Q: How can a small protein grip a β-strand that offers backbone hydrogen bonds, greasy side chains and a run of positive charges? The target is a DUF211 domain-containing protein from Thermoprotei.

Target sequence: MDGEMEGEEGTEAGIVRLVLDVLKPREISLEDLALAVGEVEGVDAVDITVTEVDSRTETLKISINGEDISLDDIENVLNEYSTIIRSIDAISVRRIREKVEK

Starting minibinder: MSEEDEIEITIEIPRSDYIGKYLEEEFIPENEEDEEALDFARRIAKKFLGKYFSKAFIIVTITKGKKKKKLVFEWEKD

Predicted complex (target, then binder):
């Protein structure tokens, strides 16, 4: 018996794409970061582009695609790698609105 | 189960020089379905953008099947 947490009709939606501007320490591996983000539930693909480099940090554009992605989970993984989200460039959600219920 | 009617909503935060091009083509919701989608986009923006922006012009793209509508509006954090 599963408890349902749905609070309101028409809110069944999940993030399918995120584009983030993040700041990463130079010593953190891009490959390690990309793999870690890719292991988050719902993530199907991760694309990372380095947009700016200085002596201690790199600025990245991270594109994440998938189904029902949790932004909180993504942020938590990034923070585990000392990587900070500075802003959101784009967010895409897909909503399935059910027309027949009962 | 029920028959799905899939809608994808994309919220973009363009650079300020983009906004000038889109204001002349601002789209006004034409029906209740458009209004509901815009309200949903506002909730998404409030939930996720408020940490990073206090105010922004945003582009909201609503995709349903092959139909695509773009809305440009000013969003403010409450």
């Amino acid at each position: 018996m599963d408890g349902e947490m749905e609070g309101e009709e028409g809110t069944e939606a999940g993030i399918v794409r995120l584009v983030l501007d993040v700041l990463k320490p130079r010593e953190i591996s891009l490959e390690d970061l990309a793999l870690a983000v890719g292991e988050v539930e719902g993530v199907d693909a991760v694309d990372i582009t380095v947009t700016e480099v200085d002596s201690r940090t790199e600025t990245l554009k991270i594109s994440i695609n998938g189904e029902d992605i949790s932004l909180d989970d993504i942020e938590n993984v990034l923070n585990e790698y000392s990587t900070i989200i500075r802003s959101i460039d784009a967010i895409s959600v897909r909503r399935i609105r059910e027309k027949v219920e009962k | 189960m029920s028959e799905e009617d899939e809608i994808e909503i994309t919220i973009e935060i363009p650079r300020s020089d983009y906004i000038g091009k889109y204001l002349e083509e601002e789209f006004i919701p034409e029906n209740e379905e458009d209004e509901e989608a815009l309200d949903f986009a506002r909730r998404i923006a409030k939930k996720f953008l408020g940490k990073y922006f206090s105010k922004a012009f945003i582009i909201v793209t609503i995709t349903k099947g092959k139909k695509k509508k773009k809305l440009v509006f000013e969003w403010e954090k409450d």

A: The binder pairs its first strand with target residues Asp89 to Arg95. Its second helix and the following loop cover the target's Ile88, Ile91 and Val93, while its glutamates meet the target's Arg94 and Arg97. All structures and binding changes here are computed, not measured. Each round changes the best binder so far, the template.

Q: Is Lys64Val harmful or helpful?

A: Neither, the predictions suggest. Lys64, on the binder's second strand, sits near the target's Arg97, and valine makes no lasting contact. Removing this pairing of like charges seems to buy nothing, so the template stays.

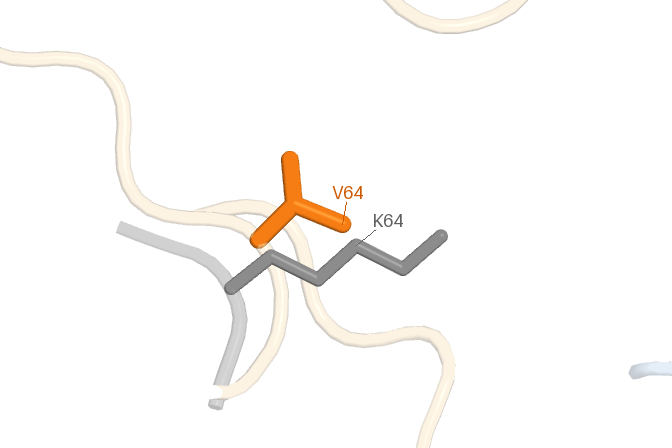
Lys64Val, with no target residue near enough to draw; close-ups show old side chains gray, new ones orange and target residues blue. Dashes in these pictures mark polar contacts in a single prediction; the text follows the consensus of the predictions, so the two can differ.

Q: My colleague thinks Ser2Ile/Ile13Arg binds more poorly than the template. Does it?

A: Yes, as modelled. Binder position 2 loses a glancing contact with the target's Lys99. In the first strand, Arg13 gains a salt bridge to the target's Asp89 and a hydrogen bond to Ser87, but loses Ile13's backbone bond to Asp89. Strand pairing may matter more, though the changes are not separated.

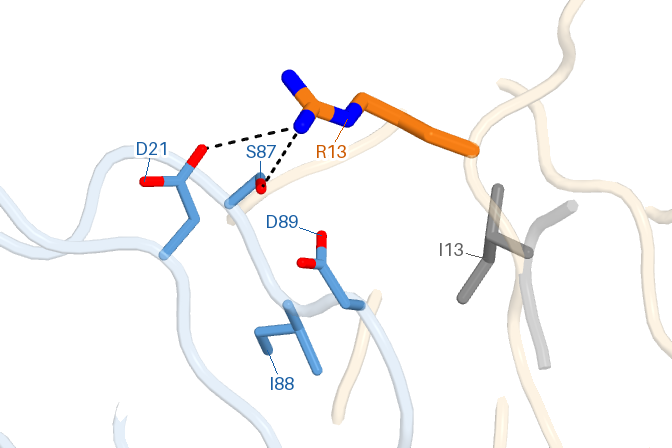
Ile13Arg with target Asp21, Ser87, Ile88 and Asp89.

Q: Which way does affinity move with Tyr52Lys?

A: Sharply downward, in the prediction. The binder's loop residue Tyr52 lies across target residues Ile85 to Ile88, and with lysine there is no reliable placement of the binder. A flexible, charged chain presumably cannot replace the broad ring.

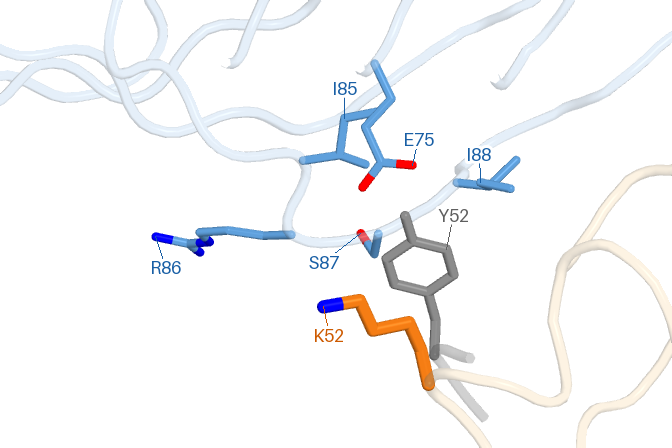
Tyr52Lys, laid onto the earlier design's pose, with target Glu75 and Ile85 to Ile88.

Q: Would Asp5Glu/Ile7Met make the binder better?

A: Probably, yes: predicted binding improves, and this becomes the template. In the binder's first strand, Asp5 only grazes the target, whereas the longer Glu5 makes a backbone bond and salt bridge with the target's Arg97 and touches Lys99. Met7 keeps the backbone bond to the target's Arg95 and adds packing there. Either change could contribute.

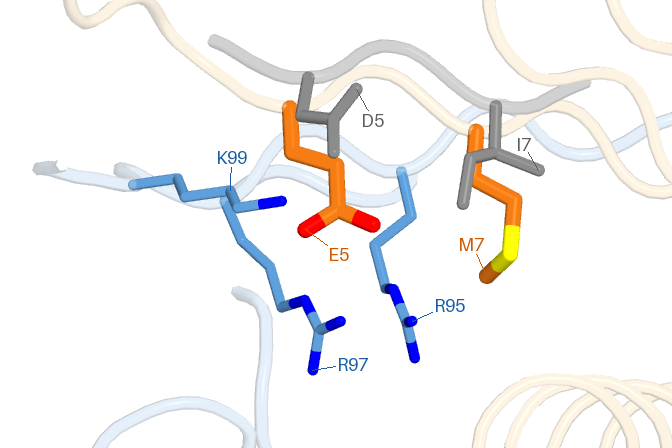
Asp5Glu/Ile7Met with target Arg95, Arg97 and Lys99.

Q: Does Glu5Asp/Phe48Asn hurt or help?

A: Neither, by the calculation, so the template stands. Asp5 loses the salt bridge to the target's Arg97 but keeps the backbone bond. In the binder's second helix, Asn48 retains phenylalanine's contacts with the target's Leu71 and Ile91, losing Ile15. The binder's Phe53 now meets the target's Ile88, perhaps compensating.

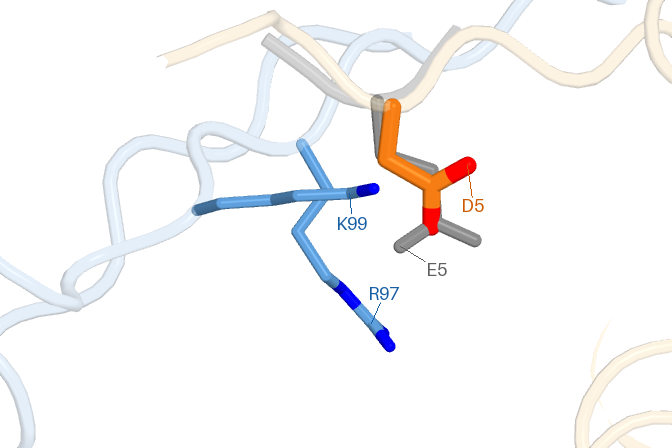
Glu5Asp with target Arg97 and Lys99.

Q: Is my colleague right to expect weaker binding from Arg43Leu/Tyr52Asn?

A: Yes, it is predicted to be far weaker. The binder's helix residue Arg43 only brushes the target's Glu6, whereas Tyr52 covers the target's Ile85 to Ile88. Neither replacement holds a contact. Given the result with lysine, losing the ring is the likelier cause.

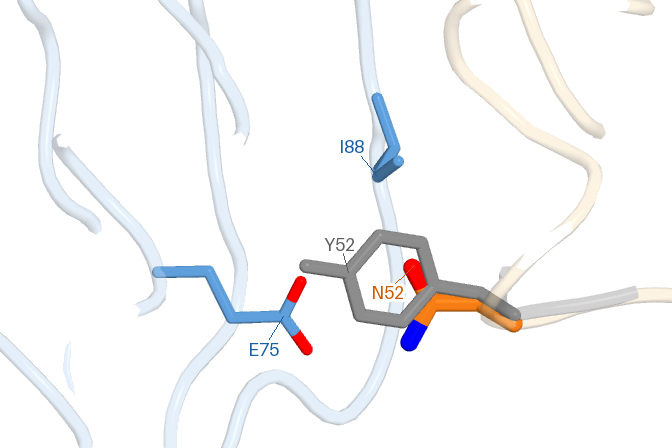
Tyr52Asn, with the old binder laid onto the new pose, beside target Glu75 and Ile88.

Q: Where does affinity go with Glu6Arg/Ile9Val?

A: Steeply down, as computed. The binder's Glu6 forms a salt bridge with the target's Arg94 and rests against Ile96. Arg6 instead puts positive charge beside Arg94, suggesting repulsion. Val9, in the same binder strand, keeps the backbone bond to the target's Val93.

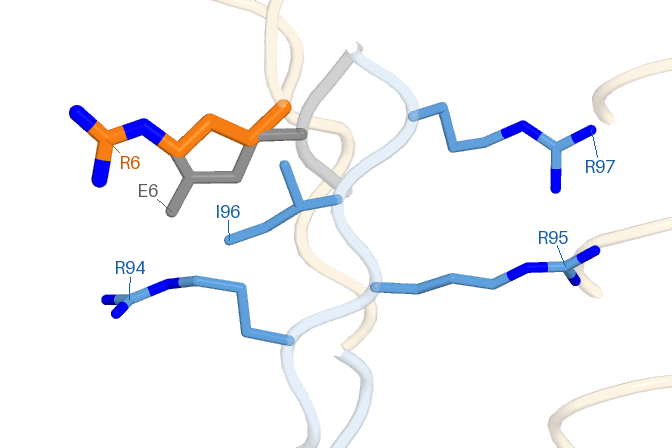
Glu6Arg with target Arg94, Arg95, Ile96 and Arg97.

Q: Would Met7Phe/Phe53Tyr be an improvement?

A: Probably not; predicted binding is worse. Like methionine, Phe7 bonds through its backbone to the target's Arg95 and lies against it. Either ring at binder loop position 53 just skims the target's Ser87 and Ile88. The binder's Glu5 loses its salt bridge, but the contacts explain little else.

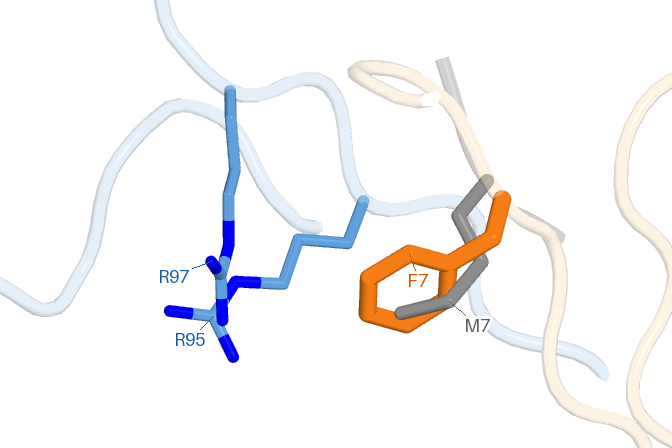
Met7Phe with target Arg95 and Arg97.

Q: Is Glu36Tyr helpful or harmful?

A: Harmful, according to the model. Glu36, in the binder's second helix, forms a salt bridge with the target's Arg97. Tyrosine trades it for a hydrogen bond and packing with Arg95. Negative charge seems to suit this arginine pair better.

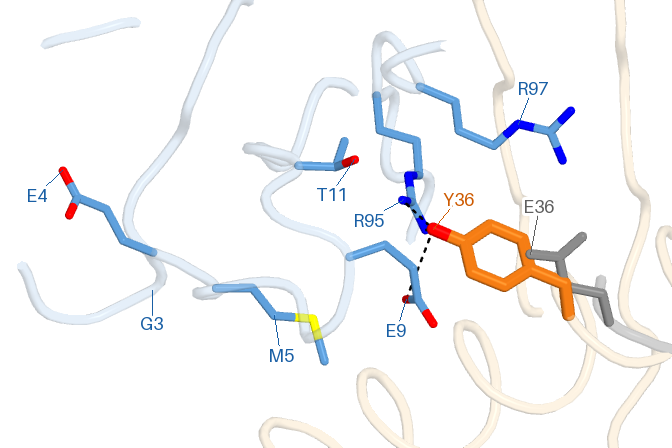
Glu36Tyr with target Arg95, Arg97 and nearby residues including Glu4 and Met5.

Q: My colleague suspects that Ile9Val alone weakens binding. Is that so?

A: No, it is predicted to bind more strongly and becomes the template. The backbone bond to the target's Val93 persists, and the binder's Glu5 even loses its salt bridge, so the contacts do not explain the gain. Valine may simply fit better. This points to Arg6 as the cause of the earlier Glu6Arg/Ile9Val drop.

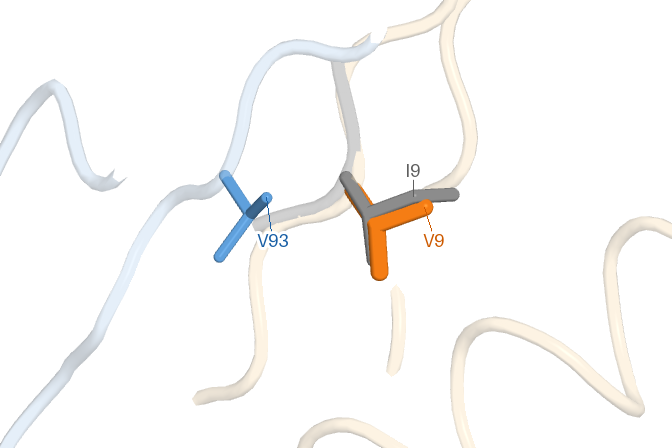
Ile9Val with target Val93.

Q: In which direction does Val9Gln/Glu36Val move affinity?

A: Far downward, in the model, with no trustworthy bound arrangement. Glutamine puts a longer, polar side chain opposite the target's Val93, and Val36 cannot make glutamate's salt bridges, now to the target's Arg95 and Arg97. Either could be responsible.

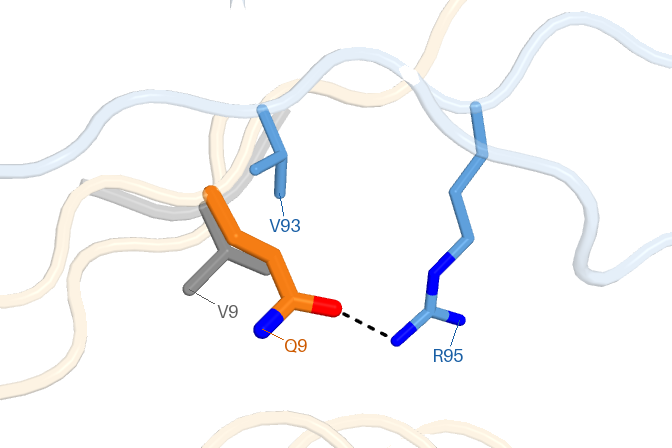
Val9Gln with target Val93 and Arg95.

Q: Would Glu3Gly/Glu8Gln improve the binder?

A: Probably not; computed binding falls. Gly3, just before the binder's first strand, keeps the backbone bond to the target's Lys99. Gln8 gives up a salt bridge to the target's Arg94, leaving only faint contacts. Lost negative charge or glycine's flexibility could account for it.

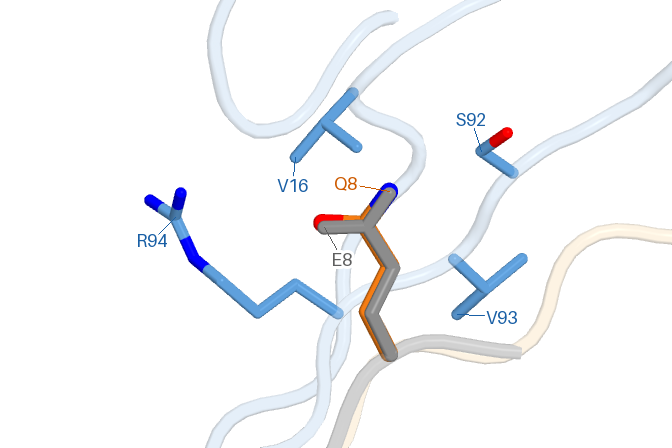
Glu8Gln with target Val16, Ser92, Val93 and Arg94.

Q: Does Val9Thr/Phe48Val help or harm?

A: It does great harm in the prediction, and the binder's position becomes uncertain. Threonine brings a hydroxyl opposite the target's Val93, while Val48 shrinks a side chain that touches the target's Ile15 and Ile91. Since asparagine was tolerated at 48, polarity at 9 is suspect, although valine also suits a helix poorly.

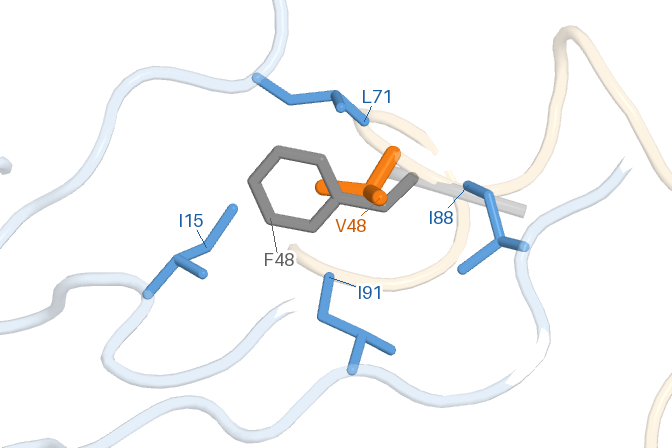
Phe48Val with target Ile15, Leu71, Ile88 and Ile91.

Q: Does Glu4Leu/Ile11Leu bind more poorly, as my colleague believes?

A: No, predicted binding strengthens, making this the template. In the binder's first strand, Leu4 keeps contact with the target's Ile96 and adds Glu98, where glutamate would bring a like charge. Leu11 keeps the backbone bond to the target's Ile91 and adds packing against it. The binder's Glu3 and Glu5 gain salt bridges while Glu8 loses its own. Neither leucine can be credited alone.

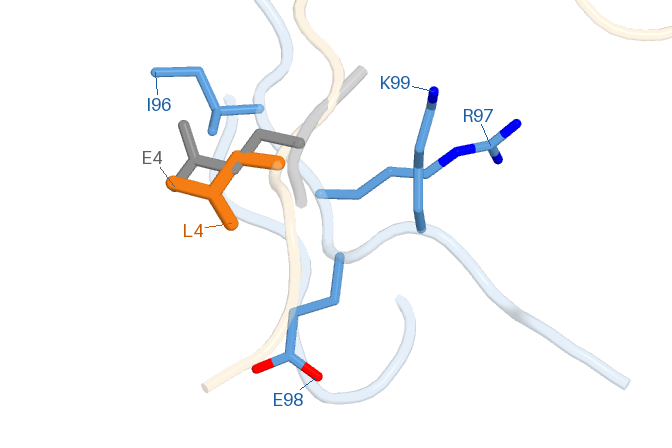
Glu4Leu with target Ile96, Arg97, Glu98 and Lys99.

Q: How does affinity shift with Glu5Tyr/Ile13Arg?

A: Sharply downward, as predicted. Tyr5 keeps the backbone bond to the target's Arg97 but loses the salt bridge and the Lys99 contact. Arg13 adds a salt bridge to the target's Asp89 and a hydrogen bond to Ile88's backbone. It keeps the strand pairing this time, so lost pairing cannot explain both Arg13 results. Its added positive charge might, but it is never tested alone.

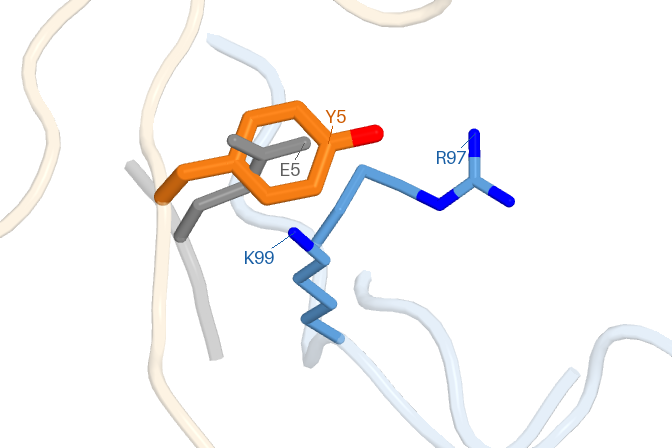
Glu5Tyr with target Arg97 and Lys99.

Q: Would Ser2Ile/Glu6Ile make a better binder?

A: Probably not; predicted binding looks unchanged, and the template stays. Ile2 settles against the target's Glu98, which serine hardly reaches. Ile6 still touches the target's Arg94 but loses the salt bridge and the Ile96 contact. Avoiding positive charge at binder position 6 may matter more than keeping that bridge.

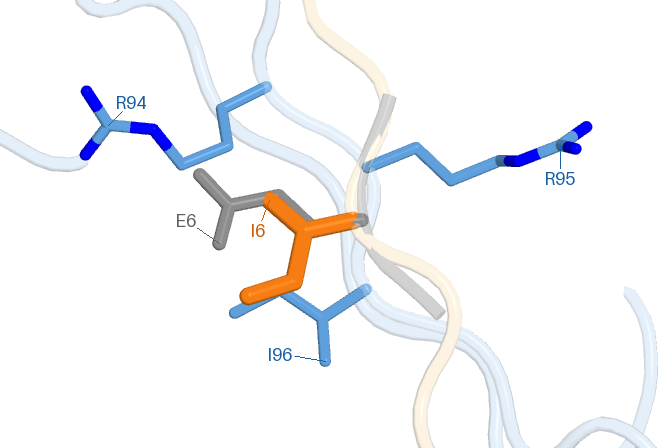
Glu6Ile with target Arg94, Arg95 and Ile96.

Q: Which design is best overall, and what does this target want?

A: The best carries Glu4Leu/Asp5Glu/Ile7Met/Ile9Val/Ile11Leu, all in the first strand. It is predicted to bind far better than the start, with a confidently modelled interface.

Final sequence: MSELEEMEVTLEIPRSDYIGKYLEEEFIPENEEDEEALDFARRIAKKFLGKYFSKAFIIVTITKGKKKKKLVFEWEKD

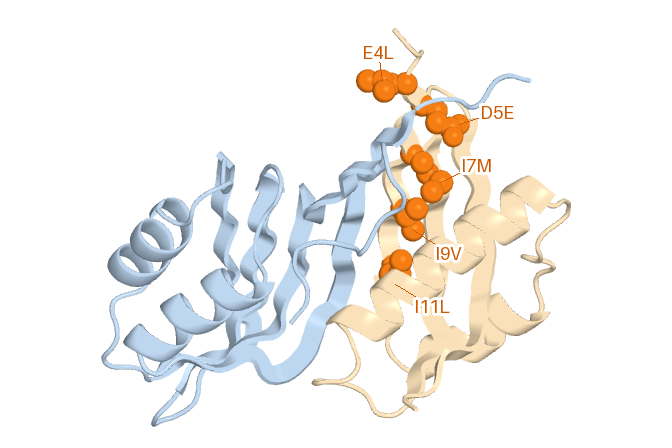
The final complex, target pale blue and binder pale orange, with side chains that differ from the start as orange spheres.

The predictions favor a binder strand whose odd positions from 3 to 13 pair with the target's backbone from Lys99 back to Asp89. They favor a small hydrophobic valine at binder position 9 and, as pairs, leucines at 4 and 11 and Glu5 with Met7. The binder's Phe40, Ile44, Phe48 and Leu49 cover the greasy surface around the target's Ile88, Ile91 and Val93, though position 48 has some latitude. Tyr52 appears essential over the target's Ile85 to Ile88.

Near the target's arginines, the predictions favor acidic side chains, most clearly the binder's Glu36, although several other salt bridges look dispensable. They argue against arginine at binder position 6 and against replacing the ring at 52 with a polar chain. Less certainly, since those changes come only in pairs, they disfavor polar residues at 9 and arginine at 13.